Designing a minibinder against the cellobiose-specific EIIB component

The target was the cellobiose-specific EIIB component of the PTS system.

Target sequence: MAERTIMLVCAAGMSTSLLVSKMQKAAEAEGIDADIFATAASDADAKLAEKNPDILMLGPQVRYMLSDFQKRVDIPVEVINMQDYGMMNGEKVLKEAEASIAKAN

Starting binder sequence: SNDENLEGYSKEEKAVRISYIIYKMAVKDLDNEKKLDKVAKKGAKIFKKNGLNISEKEVRKALKAAKKAGKGSKFYAKLLAVLEELVAKQ

Modelled complex:
């Protein structure tokens, strides 16, 4: 069981699979025990209930959902930095997620 | 030249990366319509080099919609959403 769970929400089509893979590799390299996954916005409520993540990270294209998610959950909800998302910089996205989880605790 | 050869990427991942490349070119010259026309032409060429038929007119419309949505992250978010939708229809 992972020590922490990071959930990404993207548009349909799971366009973030490469980003998730790069985040997973960064977590392994740093010895971070994290469950990292992405889901489509339409599946987000089901995955929140199933996985109970420590942070919800939104792709830039679904940034309009930020306030709605913040009202519905008690965990940090953030929009992924557009440069990090566009360049698929998994290390930086992971670092931001870790910082936000730490600040919330 | 192939500034961004995205061999091995899915079409969805290509849309994300190419949209970001277009965003970077566009933010230099948001208020210059001739420069945005050049960005649209260059963006369409990058799409075509990566096997995606997104026309210059479609990219230009996406840039117009993005400009109307705002600056910075709002611009990118709208640009990405429009271009991803167009790619999904391929």
């Amino acid at each position: 069981m992972a020590e922490r769970t990071i959930m990404l929400v993207c548009a349909a089509g799971m366009s973030t699979s490469l980003l998730v893979s790069k985040m997973q590799k960064a977590a392994e390299a740093e010895g971070i025990d994290a469950d990292i996954f992405a889901t489509a916005a339409s599946d987000a409520d089901a995955k929140l209930a199933e996985k109970n993540p420590d942070i919800l990270m939104l792709g830039p294209q679904v940034r309009y959902m930020l306030s709605d998610f913040q009202k519905r959950v008690d965990i940090p909800v953030e929009v992924i930095n557009m440069q990090d998302y566009g360049m698929m910089n998994g290390e930086k996205v992971l670092k931001e997620a870790e910082a936000s989880i730490a600040k919330a605790n | 030249s192939n500034d961004e050869n995205l061999e091995g990427y899915s079409k969805e991942e290509k849309a994300v990366r190419i949209s970001y490349i277009i965003y970077k070119m566009a933010v230099k010259d948001l208020d210059n319509e001739k420069k945005l026309d050049k960005v649209a032409k260059k963006g369409a060429k990058i799409f075509k080099k990566n096997g995606l038929n997104i026309s210059e007119k479609e990219v230009r419309k996406a840039l117009k919609a993005a400009k109307k949505a705002g600056k910075g992250s709002k611009f990118y978010a709208k640009l990405l959403a429009v271009l991803e939708e167009l790619v999904a229809k391929q």

All the structures and binding effects here were computed, and would have to be confirmed by experiment.

We began with V16R, in the binder's first helix, and it ranked far worse than the starting design. The valine had rested against the target's Y85 and M88, and with arginine there was no reliable binding pose. A long, charged side chain is probably a poor match for that greasy spot.

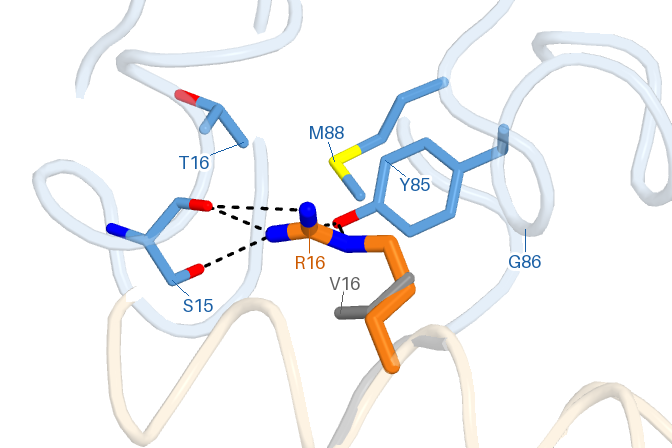
V16R near target S15, Y85, G86 and M88, with the old side chain in gray, the new one in orange and the target's residues in blue. Dashes in these pictures mark polar contacts in a single prediction; the description keeps to bonds found in a majority of the models.

Round two combined Y20W, L80I and E84L, and was computed to be strongly unfavorable. On the first helix, Y20 had covered target M82, Q83, G86 and M87. On the fourth, L80 had touched target Q61 and Y85, while E84 hydrogen-bonded to target S15 and Q61. Leucine cannot make those bonds, but the variant had no dependable pose, and we could not blame any one swap.

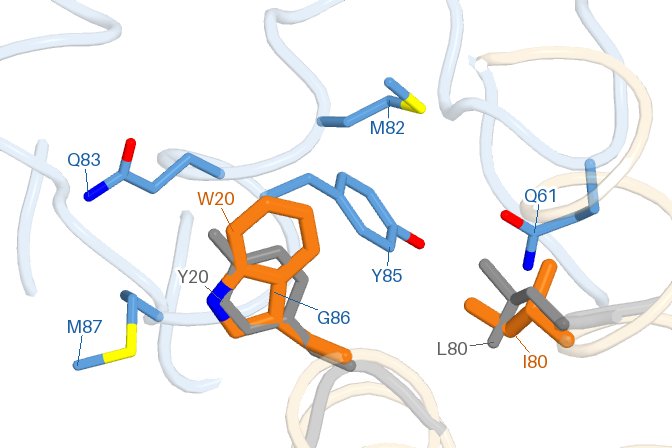
Y20W and L80I with target Q61, M82, Q83, Y85, G86 and M87.

Next, E12D left the ranking essentially unchanged. This first-helix glutamate had only grazed target G13 and S15, and the shorter aspartate settled against S15. Trading one acid for another seemed to matter little here, and the starting design remained the parent for further swaps.

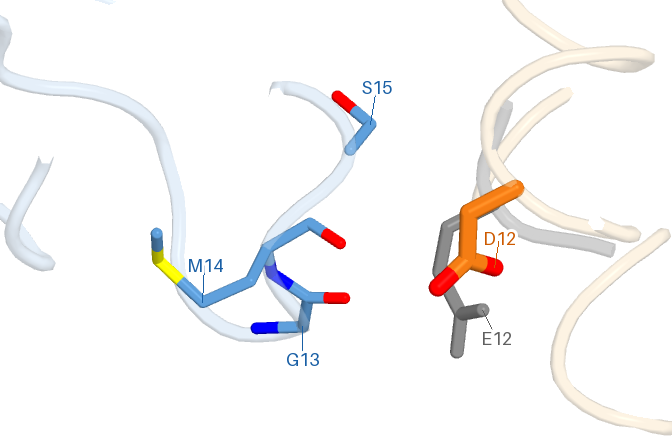
E12D beside target G13, M14 and S15.

Y9R, E13F and E84R, made together, ranked much lower, and the complex could no longer be modelled with confidence. The binder's Y9, in a loop, had leaned on target L18. Its E13 had touched target L18 and M88 and hydrogen-bonded to the L18 backbone. Phenylalanine gave up that polar group, while arginine at 84 reversed the charge facing target S15 and Q61. Any of the changes could have contributed.

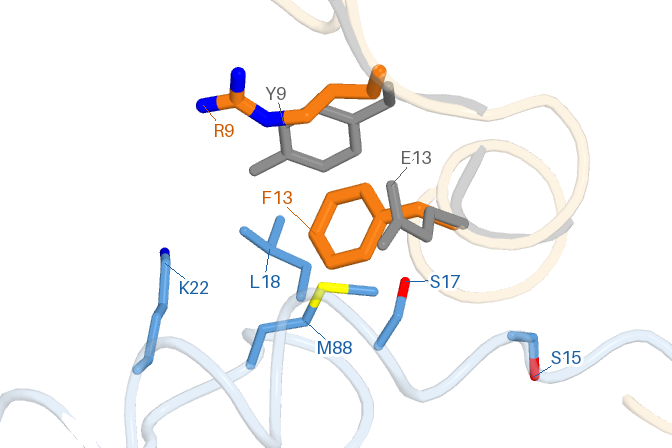
E13F and Y9R, laid onto the parent's pose, near target S15, S17, L18, K22 and M88.

In round five, A77R on the fourth helix ranked far below the parent. The small alanine had sat against target R63, and its replacement left no convincing pose. Arginine would bring both bulk and positive charge up to another arginine, so crowding and repulsion were both plausible causes.

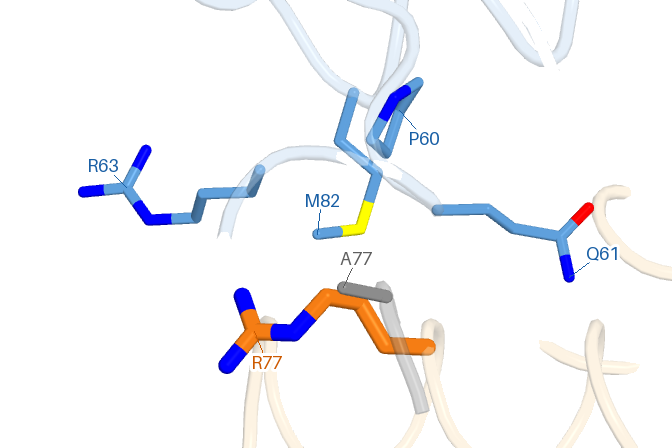
A77R facing target P60, Q61, R63 and M82.

Y23W with A77S was computed to be about neutral. On the first helix, tryptophan met target M82 just as tyrosine had. The serine stayed against target R63 and added a hydrogen bond to the backbone of target P60, and the binder's Y9 picked up target M88. The extra contacts brought no net gain, so neither swap was kept.

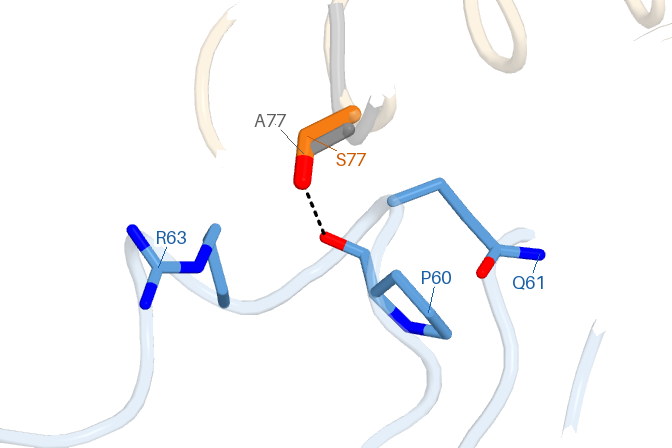
A77S next to target P60, Q61 and R63.

Round seven paired Y20K with K74V and ranked much worse, with no trustworthy pose. The binder's K74, on the fourth helix, had merely brushed target R63, whereas its Y20 had spread across the patch from target M82 to M87. Losing that flat ring was the likelier cause, though the swaps were not tested separately.

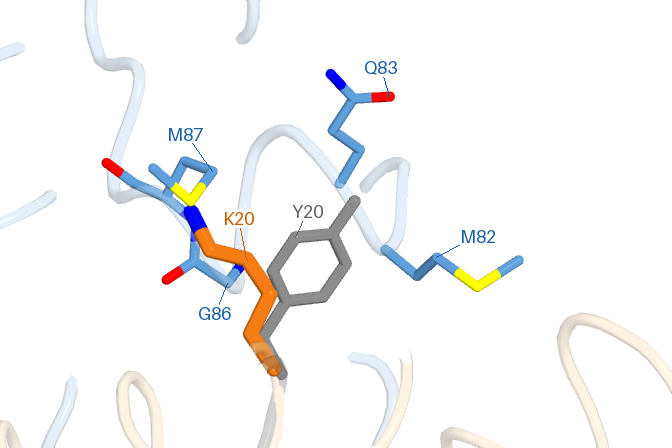
Y20K, laid onto the parent's pose, with target M82, Q83, G86 and M87.

Then came S73H and K74E, both on the fourth helix, and the pair ranked higher. Serine 73 had hydrogen-bonded to target R63, while histidine lay against both R63 and M82. At 74, glutamate formed a salt bridge with R63, turning like charges into opposite ones. Either change could have helped, and this design became the parent.

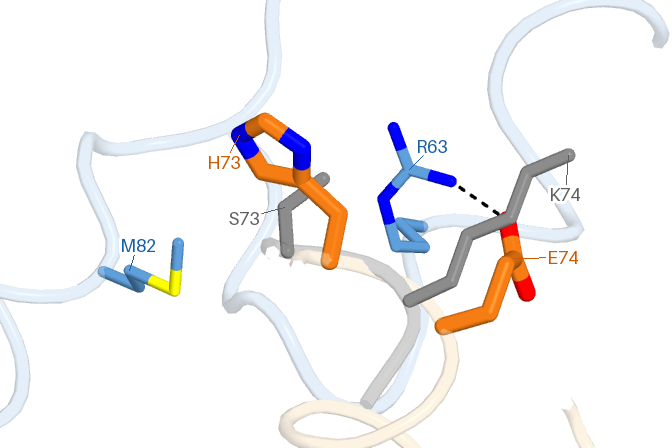
S73H and K74E with target R63 and M82.

L80M was computed to be very unfavorable. In the new parent, the leucine had nestled among target P60, Q61 and Y85. Methionine made no lasting contact with the target, and the binder's A77 lost touch with target R63 too. Both side chains are hydrophobic, so the site apparently depended on leucine's particular shape.

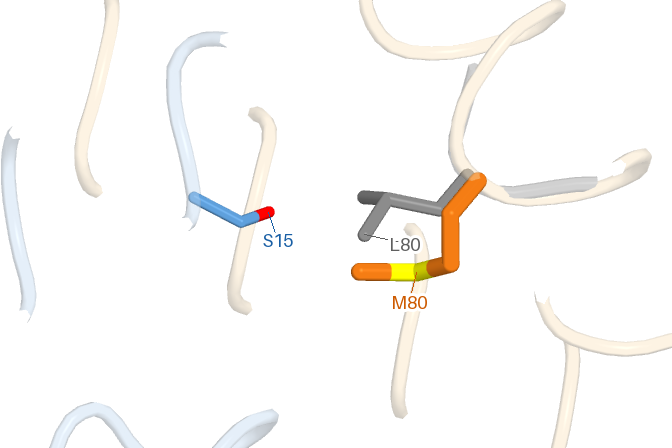
L80M near target S15, with the old binder laid onto the new pose.

In round ten, A77G ranked better and was carried forward. The alanine's contact with target R63 disappeared, and glycine only skimmed target P60 and Q61, but the binder's H73 now reached target V79. Glycine usually costs a helix some stability. Here, removing the methyl group may have let the helix settle more comfortably, which would fit the earlier result with bulky arginine.

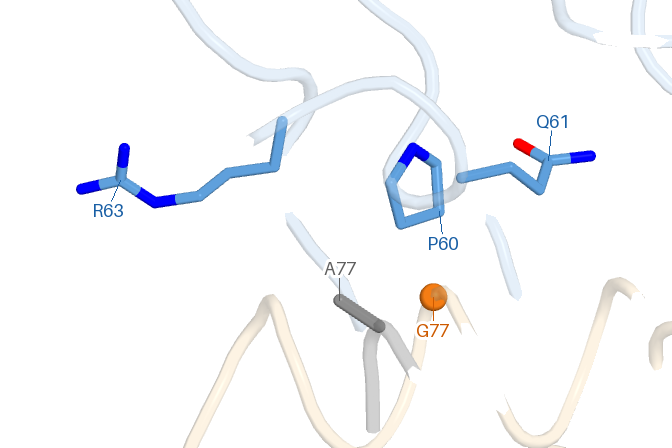
A77G beside target P60, Q61 and R63.

Back on the first helix, R17Y ranked far lower. Arginine had lain along target M87 and hydrogen-bonded to its backbone, and tyrosine kept the contact without the bond. The binder's E13 traded a salt bridge with target K22 for hydrogen bonds to target S17 and the L18 backbone, and its Y9 gained target L18. Meanwhile, binder V16 lost target G86, and binder H73 lost target V79. The arginine's bond may have helped hold the wider interface in register.

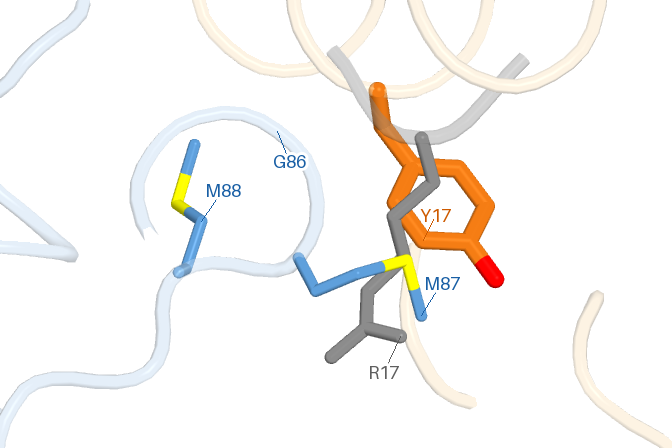
R17Y with target G86, M87 and M88.

Round twelve, H73V, was computed to be favorable and gave us a new parent. Histidine had touched target R63, V79 and M82. Valine kept R63 and M82 and exchanged V79 for P60. A compact hydrophobic group probably suited the proline ring, the methionine and the arginine's carbon stem better than a polar ring did.

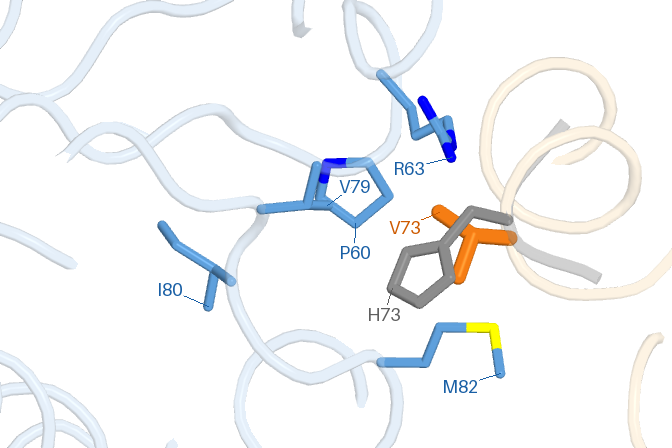
H73V among target P60, R63, V79, I80 and M82.

With E4D, the ranking stayed about level and the parent was retained. The position lay in a binder loop, where neither acid held on to the target, so shortening the side chain had little to act on.

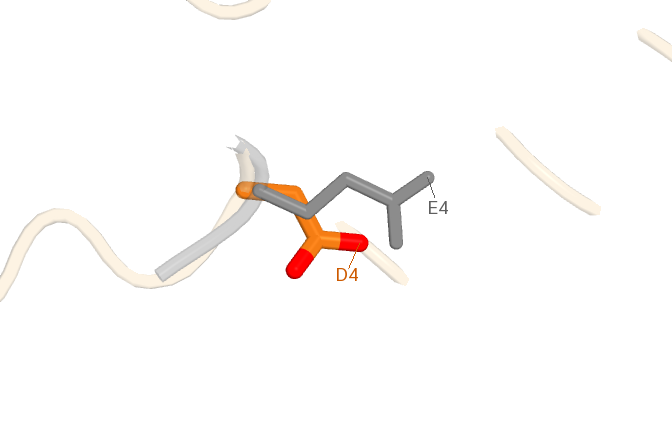
E4D, with no target residue close enough to be drawn.

E13I, Y20W and Y76F together ranked worse. Isoleucine at 13 kept target L18 but lost M88 and the salt bridge to K22. Tryptophan at 20 added target M87 to the tyrosine's contacts, and phenylalanine at 76, on the fourth helix, still met target P60 and M82. Elsewhere, binder R17 lost its bond to the target M87 backbone, and binder V73 lost target M82. Those losses may have outweighed the larger ring's coverage, though no swap was isolated.

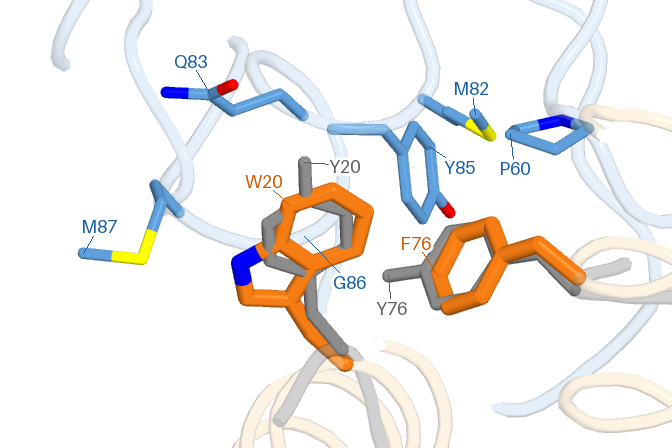
Y20W and Y76F with target P60, M82, Q83, Y85, G86 and M87.

Round fifteen brought S10M, E12Y and Y76R, a set computed to be highly unfavorable. The binder's loop residue S10 had made no stable contact, its E12 had touched target M14, and its Y76 had rested on target P60 and M82. The variant's pose was unreliable. Putting a charge on that nonpolar pair was one possible cause, and extra bulk at 10 or 12 was another.

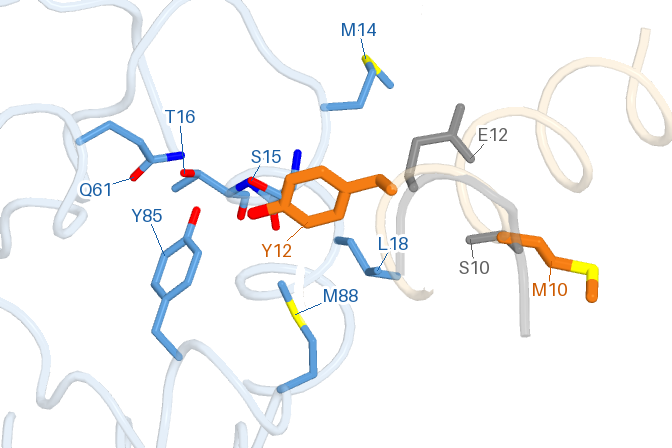
E12Y and S10M, laid onto the parent's pose, near target M14, S15, L18, Q61, Y85 and M88.

When we made S10T and V16Y, the design ranked far worse, again without a credible pose. Threonine was a mild change at a position free of the target, but valine 16 had fitted against target Y85, G86 and M88. As with arginine there, the new side chain may simply have been too large, although this was not a single-swap test.

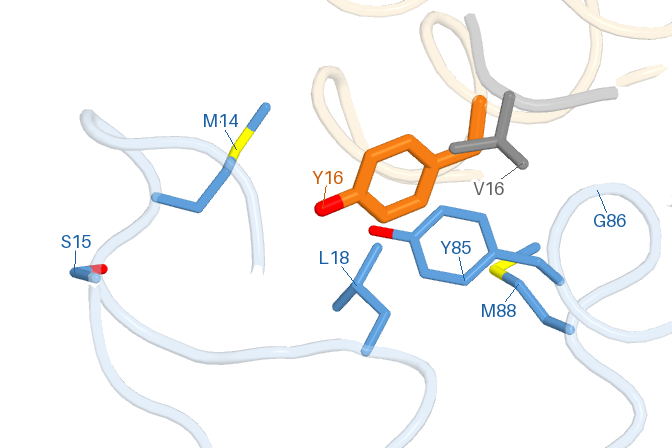
V16Y facing target M14, S15, L18, Y85, G86 and M88.

E7S, I21V and L80W also ranked much lower as a group, and the binder's placement became uncertain. Neither its loop residue E7 nor its first-helix I21 had been in regular contact with the target. Suspicion therefore fell on tryptophan crowding the leucine's place by target Q61 and Y85, though an effect on the binder's own fold could not be excluded.

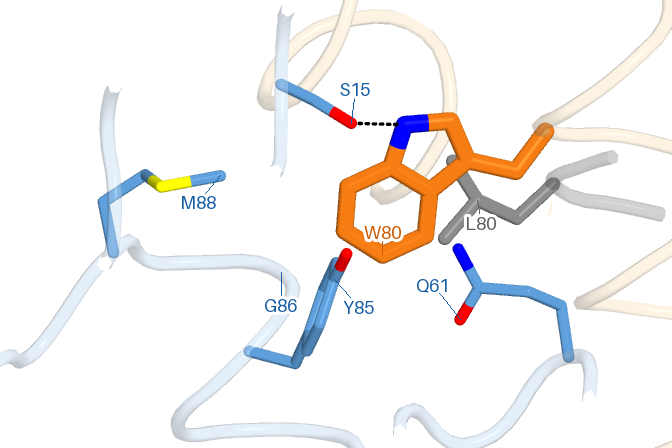
L80W near target S15, Q61, Y85, G86 and M88.

In round eighteen, V16I, L80R and E84Y ranked far below the parent, and the binder adopted a different pose. Isoleucine at 16 kept target Y85 and G86 but lost M88. Arginine at 80 hydrogen-bonded to target S15 and the backbones of Y85 and G86. Tyrosine at 84 abandoned the bonds to target S15 and Q61 for the M82 to M87 patch, where the binder's Y20 had been. New contacts evidently did not make up for leaving the old arrangement.

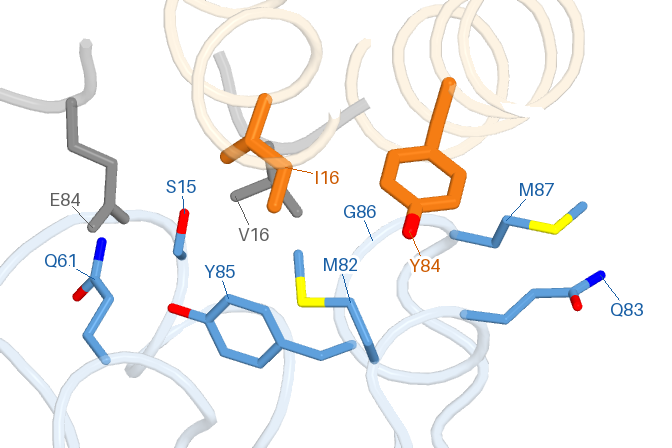
V16I and E84Y with target S15, Q61, M82, Q83, Y85, G86 and M87.

S10P, V27E and A81E ranked higher together and were kept. The loop proline lightly touched target L18, which the serine had not. Position 27, on the first helix, stayed clear of the target, and glutamate at 81, on the fourth, met target Q61 as alanine had. The contacts did little to explain the gain. A stiffer loop or a more polar surface might have helped.

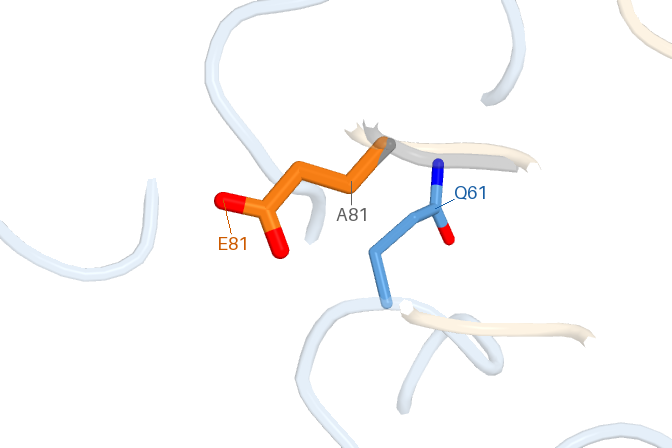
A81E beside target Q61.

That was the best design overall. It ranked far better than the start, had a confidently predicted interface, and carried S10P, V27E, S73V, K74E, A77G and A81E.

Final binder sequence: SNDENLEGYPKEEKAVRISYIIYKMAEKDLDNEKKLDKVAKKGAKIFKKNGLNISEKEVRKALKAAKKAGKGVEFYGKLLEVLEELVAKQ

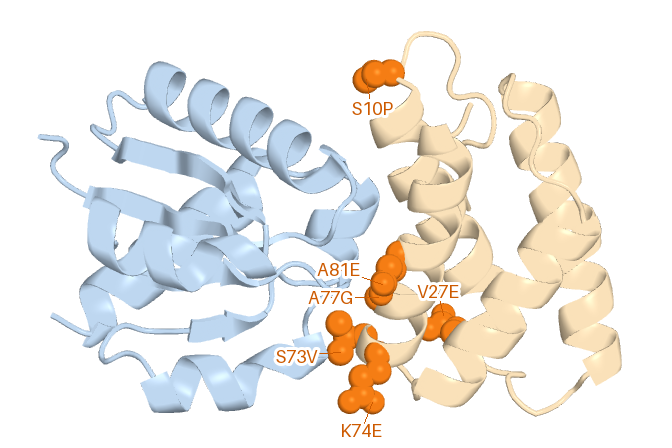
The final complex, with the target in pale blue, the binder in pale orange and the side chains that differ from the start as orange spheres.

So what did this target want? On the binder's first helix, the predictions favored a small hydrophobic valine at 16, against target Y85, G86 and M88, and an arginine at 17 that could bond to the target M87 backbone. The preferred design also kept aromatic rings at 20 and 23 by target M82, and a glutamate at 13 paired with target K22, although these were never varied alone.

On the fourth helix, the predictions favored valine at 73, against target P60, R63 and M82, glycine at 77, and leucine at 80, against target Q61 and Y85. With less direct evidence, they supported an acid at 74 for target R63, an aromatic at 76 over target P60 and M82, and glutamate at 84 for hydrogen bonds to target S15 and Q61.

The clearest things to avoid were arginine at binder positions 16 and 77, tyrosine at 17 and methionine at 80. More generally, the predictions favored a close fit with well-placed polar partners, and adding bulk or contacts was no guarantee of stronger predicted binding.